Designing a minibinder for a folate pathway kinase

An arginine stands at one edge of this binding site, offering a positive charge beside a helix rich in small side chains. It belongs to the target, 2-amino-4-hydroxy-6-hydroxymethyldihydropteridine pyrophosphokinase from Bacteroidales. All structures and binding outcomes here are computed, and none comes from an assay.

Target sequence: MATAYLGLGTNVGNKRGNLVTAAALLAERVGDVLALSDMYETEPWGFESDNTFLNAVIVMTTELSPMELLDATRLIEIEMGRIEKSDGVYHDRIIDIDLLMVDEQILHTERLTLPHSLMHKRSFVMEPLAEVAPLVKHPVFGKTMRELLSEL

Starting binder, 63 residues: MRISEFQRRLMQATTEERMEALVMQYAREYKMGKEEGMLLHIYAMIIFRRNMRKLRRALGLDQ

The binder's third helix runs from target R16, past A23 and A24, to D32 on a neighboring strand. Its first helix lies along target L34 to D38, while binder R2 reaches target D38 and E131. Each round edits the template, meaning the best binder so far.

Round 1. If the template acquires Y26R and I46K, which way does binding move? Prediction: sharply downward. Binder I46 rests on target A24 and A27, while Y26 has no steady contact. The variant cannot be placed reliably. A charge on that nonpolar patch is a plausible cause, though Y26R may also disturb the binder's fold.

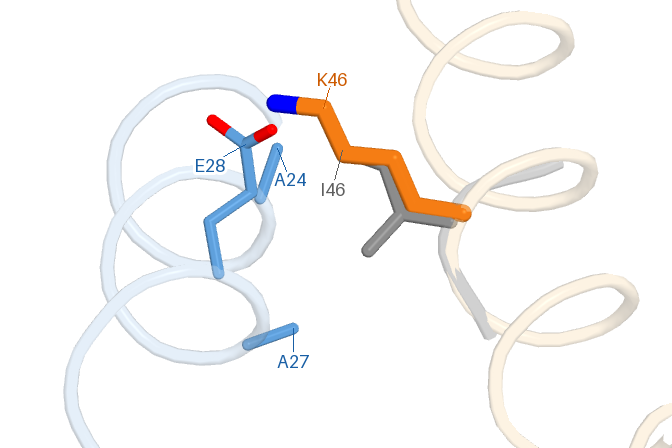
I46K overlaid on the earlier pose near target A24, A27 and E28, with the old side chain gray, the new one orange and the target's residues blue. Only one of the repeated predictions is pictured each time, with dashes for its possible hydrogen bonds; the description keeps to bonds found in a majority of the models.

Round 2. Is the variant with R2K and Y43W a stronger binder than the template? Prediction: no, far weaker. Binder R2 forms salt bridges with target D38 and E131, and Y43 lies against target A23, A24 and L36. No convincing complex emerges. Tryptophan may be too bulky between helix and strand, but neither edit is tested alone.

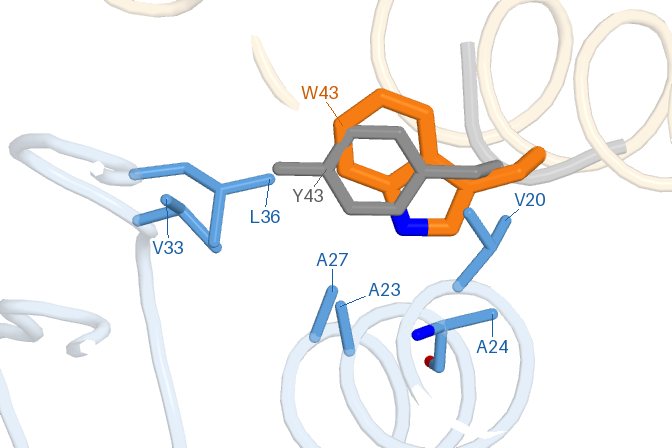
Y43W overlaid on the earlier pose, with target V20, A23, A24 and L36.

Round 3. Is the variant with I3L and M11L worth synthesizing for tighter binding? Prediction: yes, it looks far better. Binder position 3 keeps target L36 and shifts its packing from D38 to M39, a more natural partner for a hydrocarbon. L11 only grazes target V33 and L34, and binder Y30 gains a backbone hydrogen bond to target R16. The credit cannot be divided, and both edits enter the template.

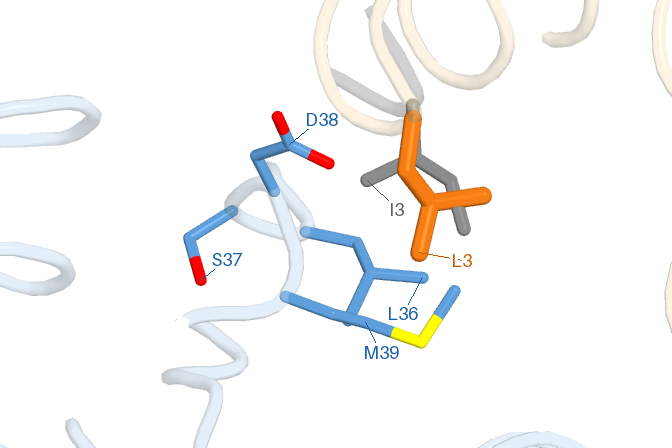
I3L beside target L36, S37, D38 and M39.

Round 4. Does binding go down after L3V and M32E? Prediction: yes, a long way, leaving no dependable pose. Valine may be too short to reach target L36 and M39 as leucine does. Binder M32, in a loop, only brushes target R16, and offering an opposite charge there does not save the pair.

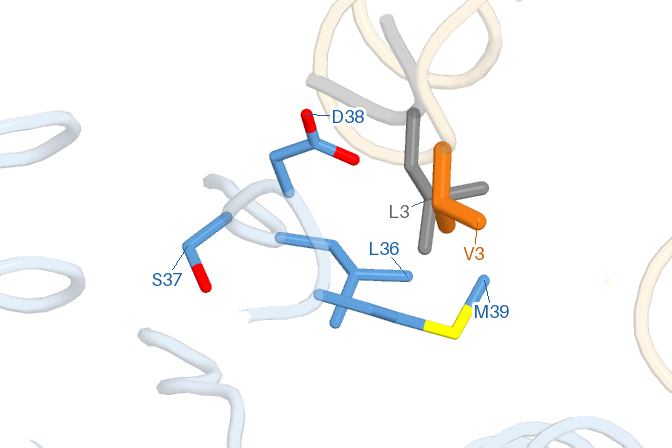
L3V overlaid on the earlier pose, with target L36 through M39.

Round 5. Where do R2L and L3F take binding? Prediction: steeply down. Leucine cannot keep binder R2's salt bridge to target E131, and phenylalanine may crowd target L36 and M39. With the variant's placement uncertain, both explanations are inferences.

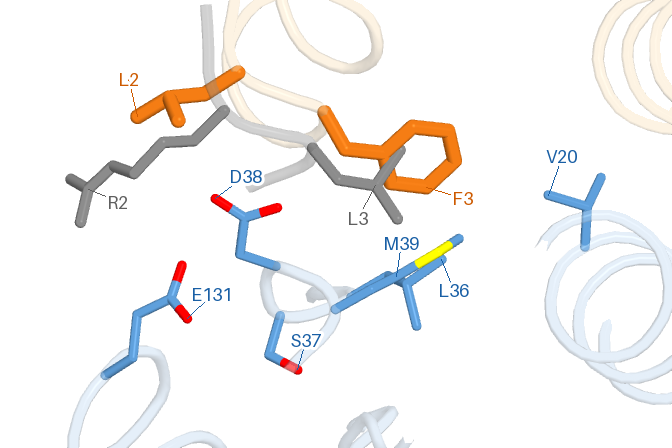
L3F and R2L near target L36, D38, M39 and E131.

Round 6. Do R2E and L40M make a stronger binder? Prediction: no, a much weaker one, with no clear binding arrangement. Glutamate at position 2 would face the acidic target residues D38 and E131, so repulsion is a reasonable suspect. Binder L40 makes only glancing contact with target V20, which says little about methionine's effect.

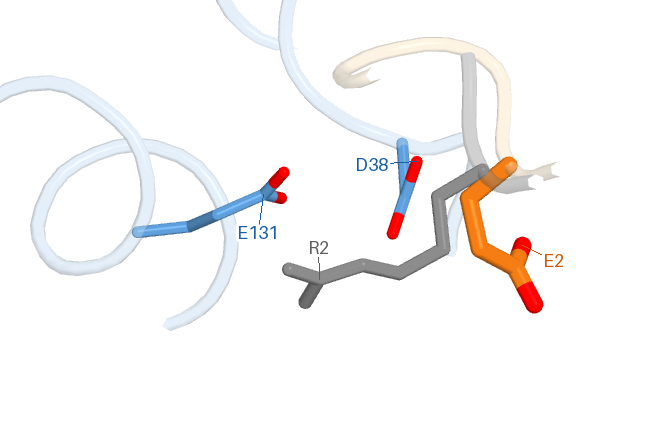
R2E with target D38 and E131.

Round 7. Is a variant carrying R2Y and Y43D worth making? Prediction: no, it probably binds far worse. The edits remove the positive charge near target E131 and put an acid where a ring covers target V20, A23, A24 and L36. Burying aspartate there should be costly, although there is no trustworthy pose to inspect.

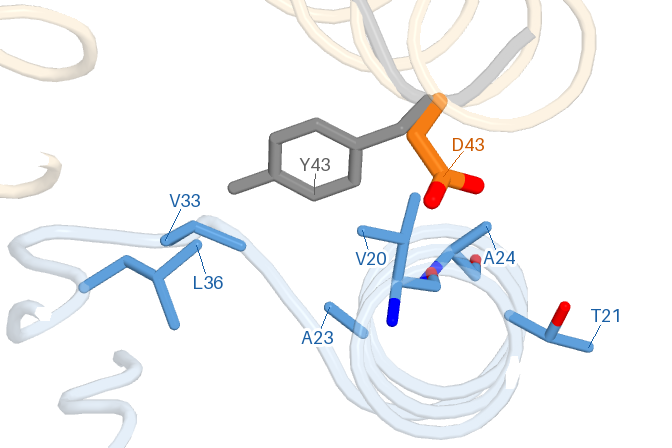
Y43D overlaid on the earlier pose, with target V20, A23, A24 and L36.

Round 8. Does binding drop with Q7Y and R50K? Prediction: yes, greatly. Binder Q7 lies on target A35 and L36, while R50 pairs with target D32 and hydrogen bonds to the backbone of A27. The new contacts are unresolved. Lysine keeps the charge but may miss arginine's spread of hydrogen bond donors, and tyrosine may fit the strand poorly.

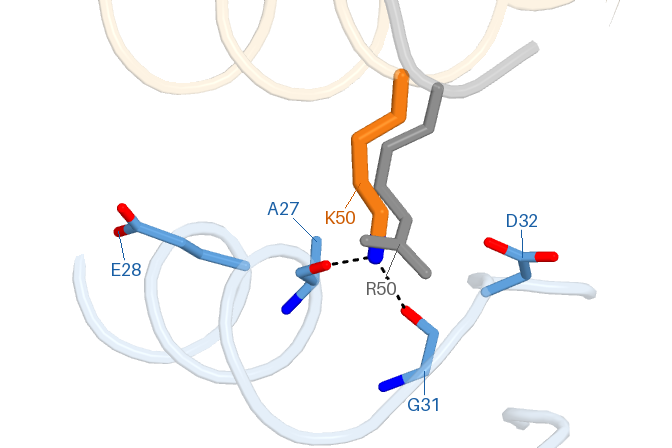
R50K near target A27, E28, G31 and D32.

Round 9. If the template takes on G33T and R53K, which way does binding go? Prediction: upward. In the binder's loop, T33 just reaches target N14, where glycine has no steady partner. Position 53 makes no lasting contact before or after. The contacts do not really explain the gain, but both edits are carried forward.

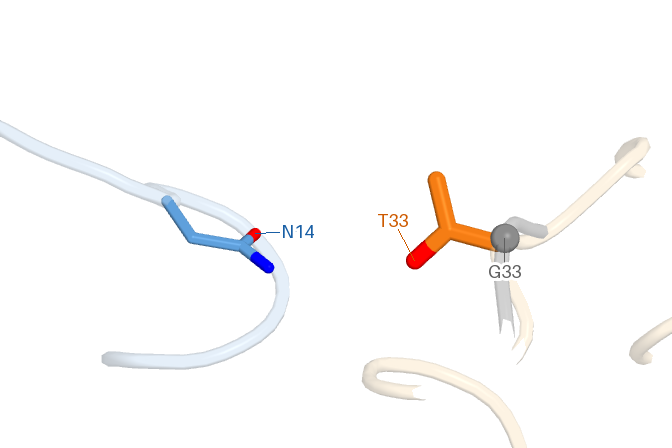
G33T beside target N14.

Round 10. Is the variant with I46E and R50Q stronger than the template? Prediction: no, far weaker. Binder Q50 hydrogen bonds to the target backbone at A27, G31 and now V33, but loses the salt bridge to D32. Position 46 leaves target A24 and lies against A27 and the acidic E28. Extra backbone bonding apparently cannot offset a poorer match of charges.

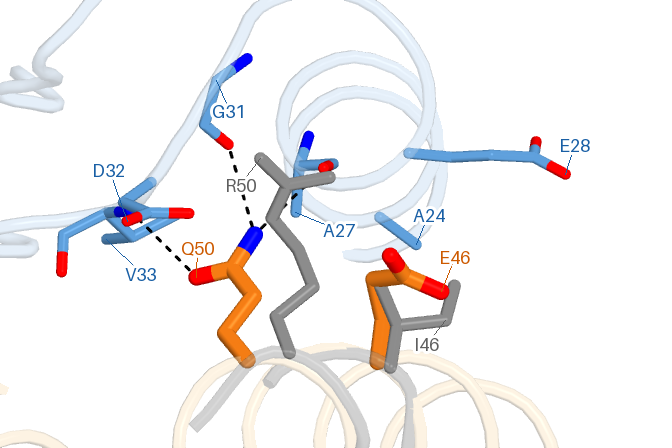
R50Q and I46E with target A24, A27, E28, G31, D32 and V33.

Round 11. Do E35F and R50M merit synthesis? Prediction: no, binding looks much worse, and the binder finds no settled position. Methionine can supply neither R50's salt bridge to target D32 nor its hydrogen bonds to the nearby backbone. Binder E35 only skims target N14, though a ring there could carry its own cost.

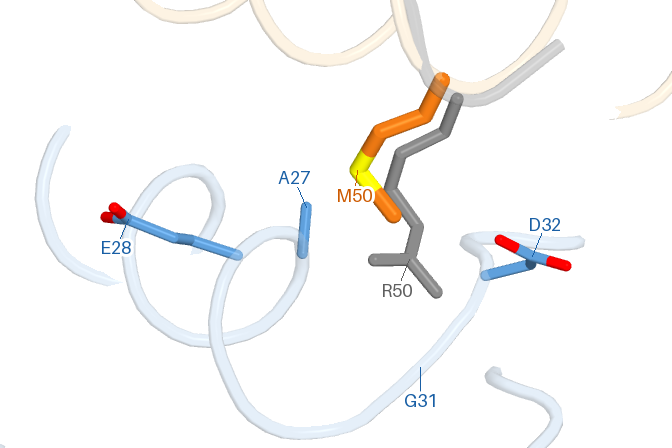
R50M near target A27, E28, G31 and D32.

Round 12. Does binding fall after E36K and L39V? Prediction: yes, heavily. Binder E36 forms a salt bridge with target R16, and L39 covers target G17. No reliable complex remains. Lysine probably repels the arginine, while valine may fail to fill the space above the glycine.

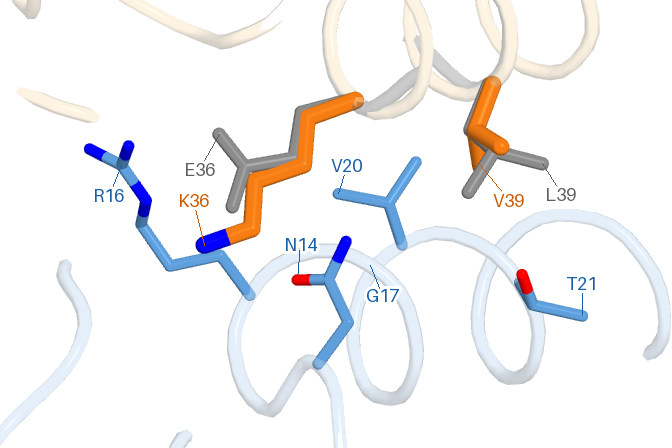
E36K and L39V overlaid on the earlier pose, with target N14, R16 and G17.

Round 13. In which direction do Y30H and I47V move binding? Prediction: up. Binder H30 retains the backbone hydrogen bond to target R16, V47 still meets target V33, and binder I46 gains contact with target E28. The smaller valine might let the helix settle closer, but histidine could also contribute. Both edits join the template.

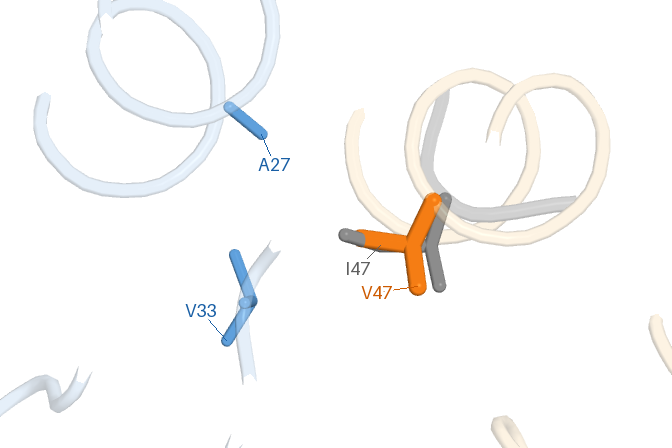
I47V beside target A27 and V33.

Round 14. Is the binder stronger with L11M and L40W? Prediction: no, much weaker. Binder M11 just grazes target V33, and W40 sits on target V20 as leucine does in the template. Binder Y43 gains contact with that valine too, but R2 loses its bonds to target Y40 and E131, and E36 loses its packing against target R16. The large ring may be shifting the whole binder.

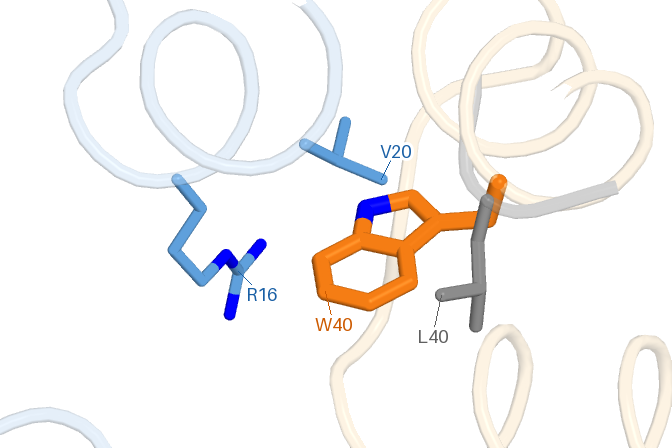
L40W with target R16 and V20.

Round 15. Is it worth making the variant with M32Y and R50E? Prediction: no, it probably binds worse. Binder Y32 makes fuller contact with target R16 than methionine does, but E50 puts a negative charge beside target D32. Binder L3 also loses a backbone hydrogen bond to target D38. Repulsion plausibly outweighs the added packing.

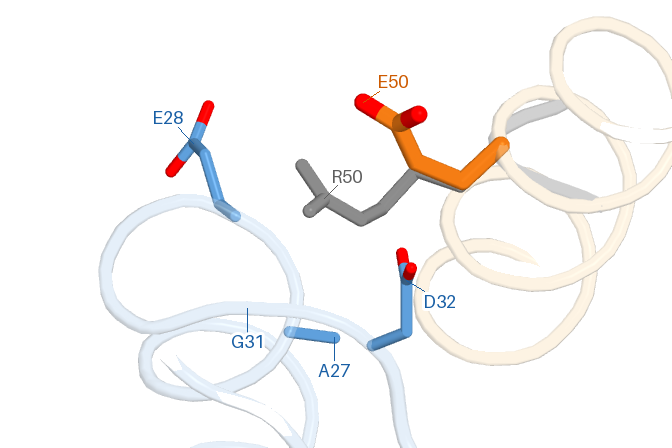
R50E near target A27, E28, G31 and D32.

Round 16. Does binding decline with E36D and Y43I? Prediction: yes, by a wide margin, and the bound geometry becomes uncertain. Aspartate keeps the charge but may fall short of target R16. Isoleucine is nonpolar but may not span target A23, A24 and L36 as the ring does.

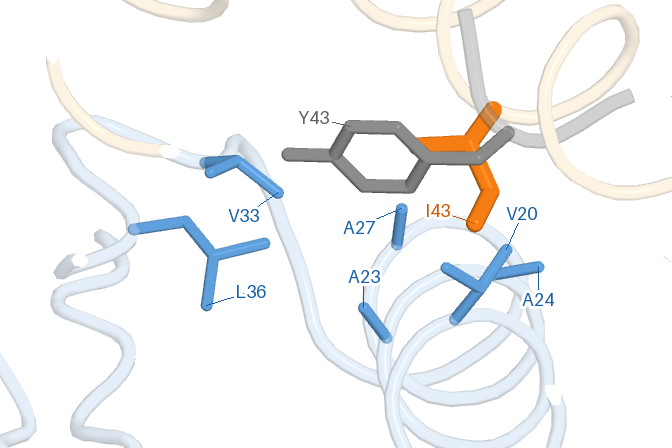
Y43I among target V20, A23, A24 and L36.

Round 17. If the template acquires R2K and K31G, where does binding go? Prediction: probably nowhere, as it stays about level. Binder K2 still touches target D38 but gives up arginine's salt bridges and its hydrogen bond to target Y40. Binder G31 gains a backbone hydrogen bond to target R16, which K31 only brushes. The effects may cancel, or lysine may suffice, which would point to Y43W in round 2. The template stays.

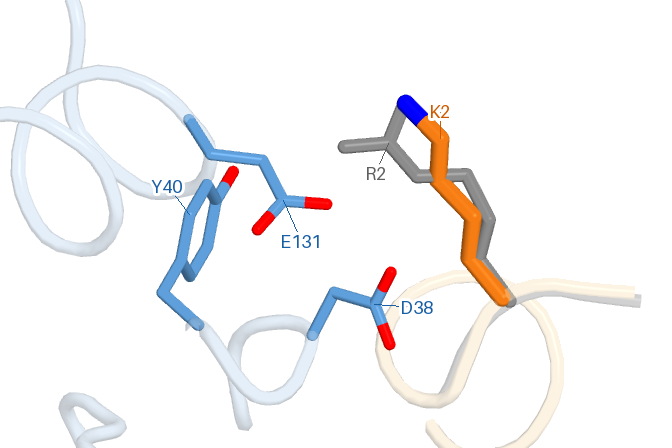
R2K with target D38, Y40 and E131.

The best design overall comes from round 13. It carries I3L, M11L, Y30H, G33T, I47V and R53K, and is predicted to bind far better than the start.

Final sequence: MRLSEFQRRLLQATTEERMEALVMQYAREHKMTKEEGMLLHIYAMIVFRRNMKKLRRALGLDQ

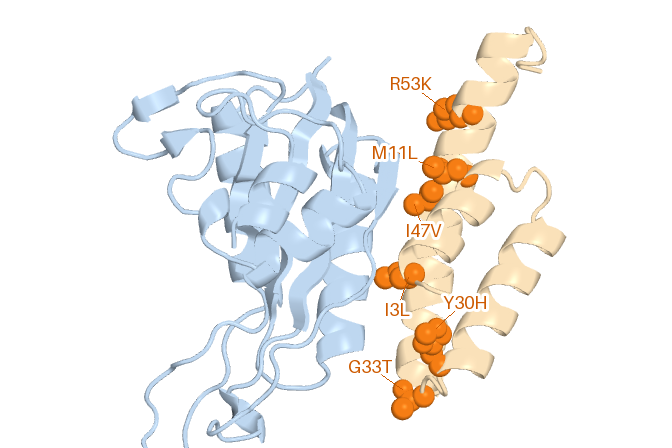
The final complex, with the target pale blue, the binder pale orange and side chains that differ from the start as orange spheres.

What does this target want? Because the edits come in pairs, preferences at single positions are inferred, but the predictions favor a closely fitted nonpolar center. That means binder L3 against target L36 and M39, Y43 across target A23, A24 and L36, and I46 on target A24 and A27. Modest aliphatic side chains at binder positions 39, 40 and 47 cover target G17, V20 and V33, respectively.

Around that center, the predictions favor complementary charges: a positive residue at binder position 2 near target D38 and E131, glutamate at 36 for target R16, and arginine at 50 for target D32 and the adjacent backbone. They argue against reversing those charges, putting a charge at binder position 43 or 46, shrinking L3 or Y43, and adding bulkier rings at 3, 40 or 43.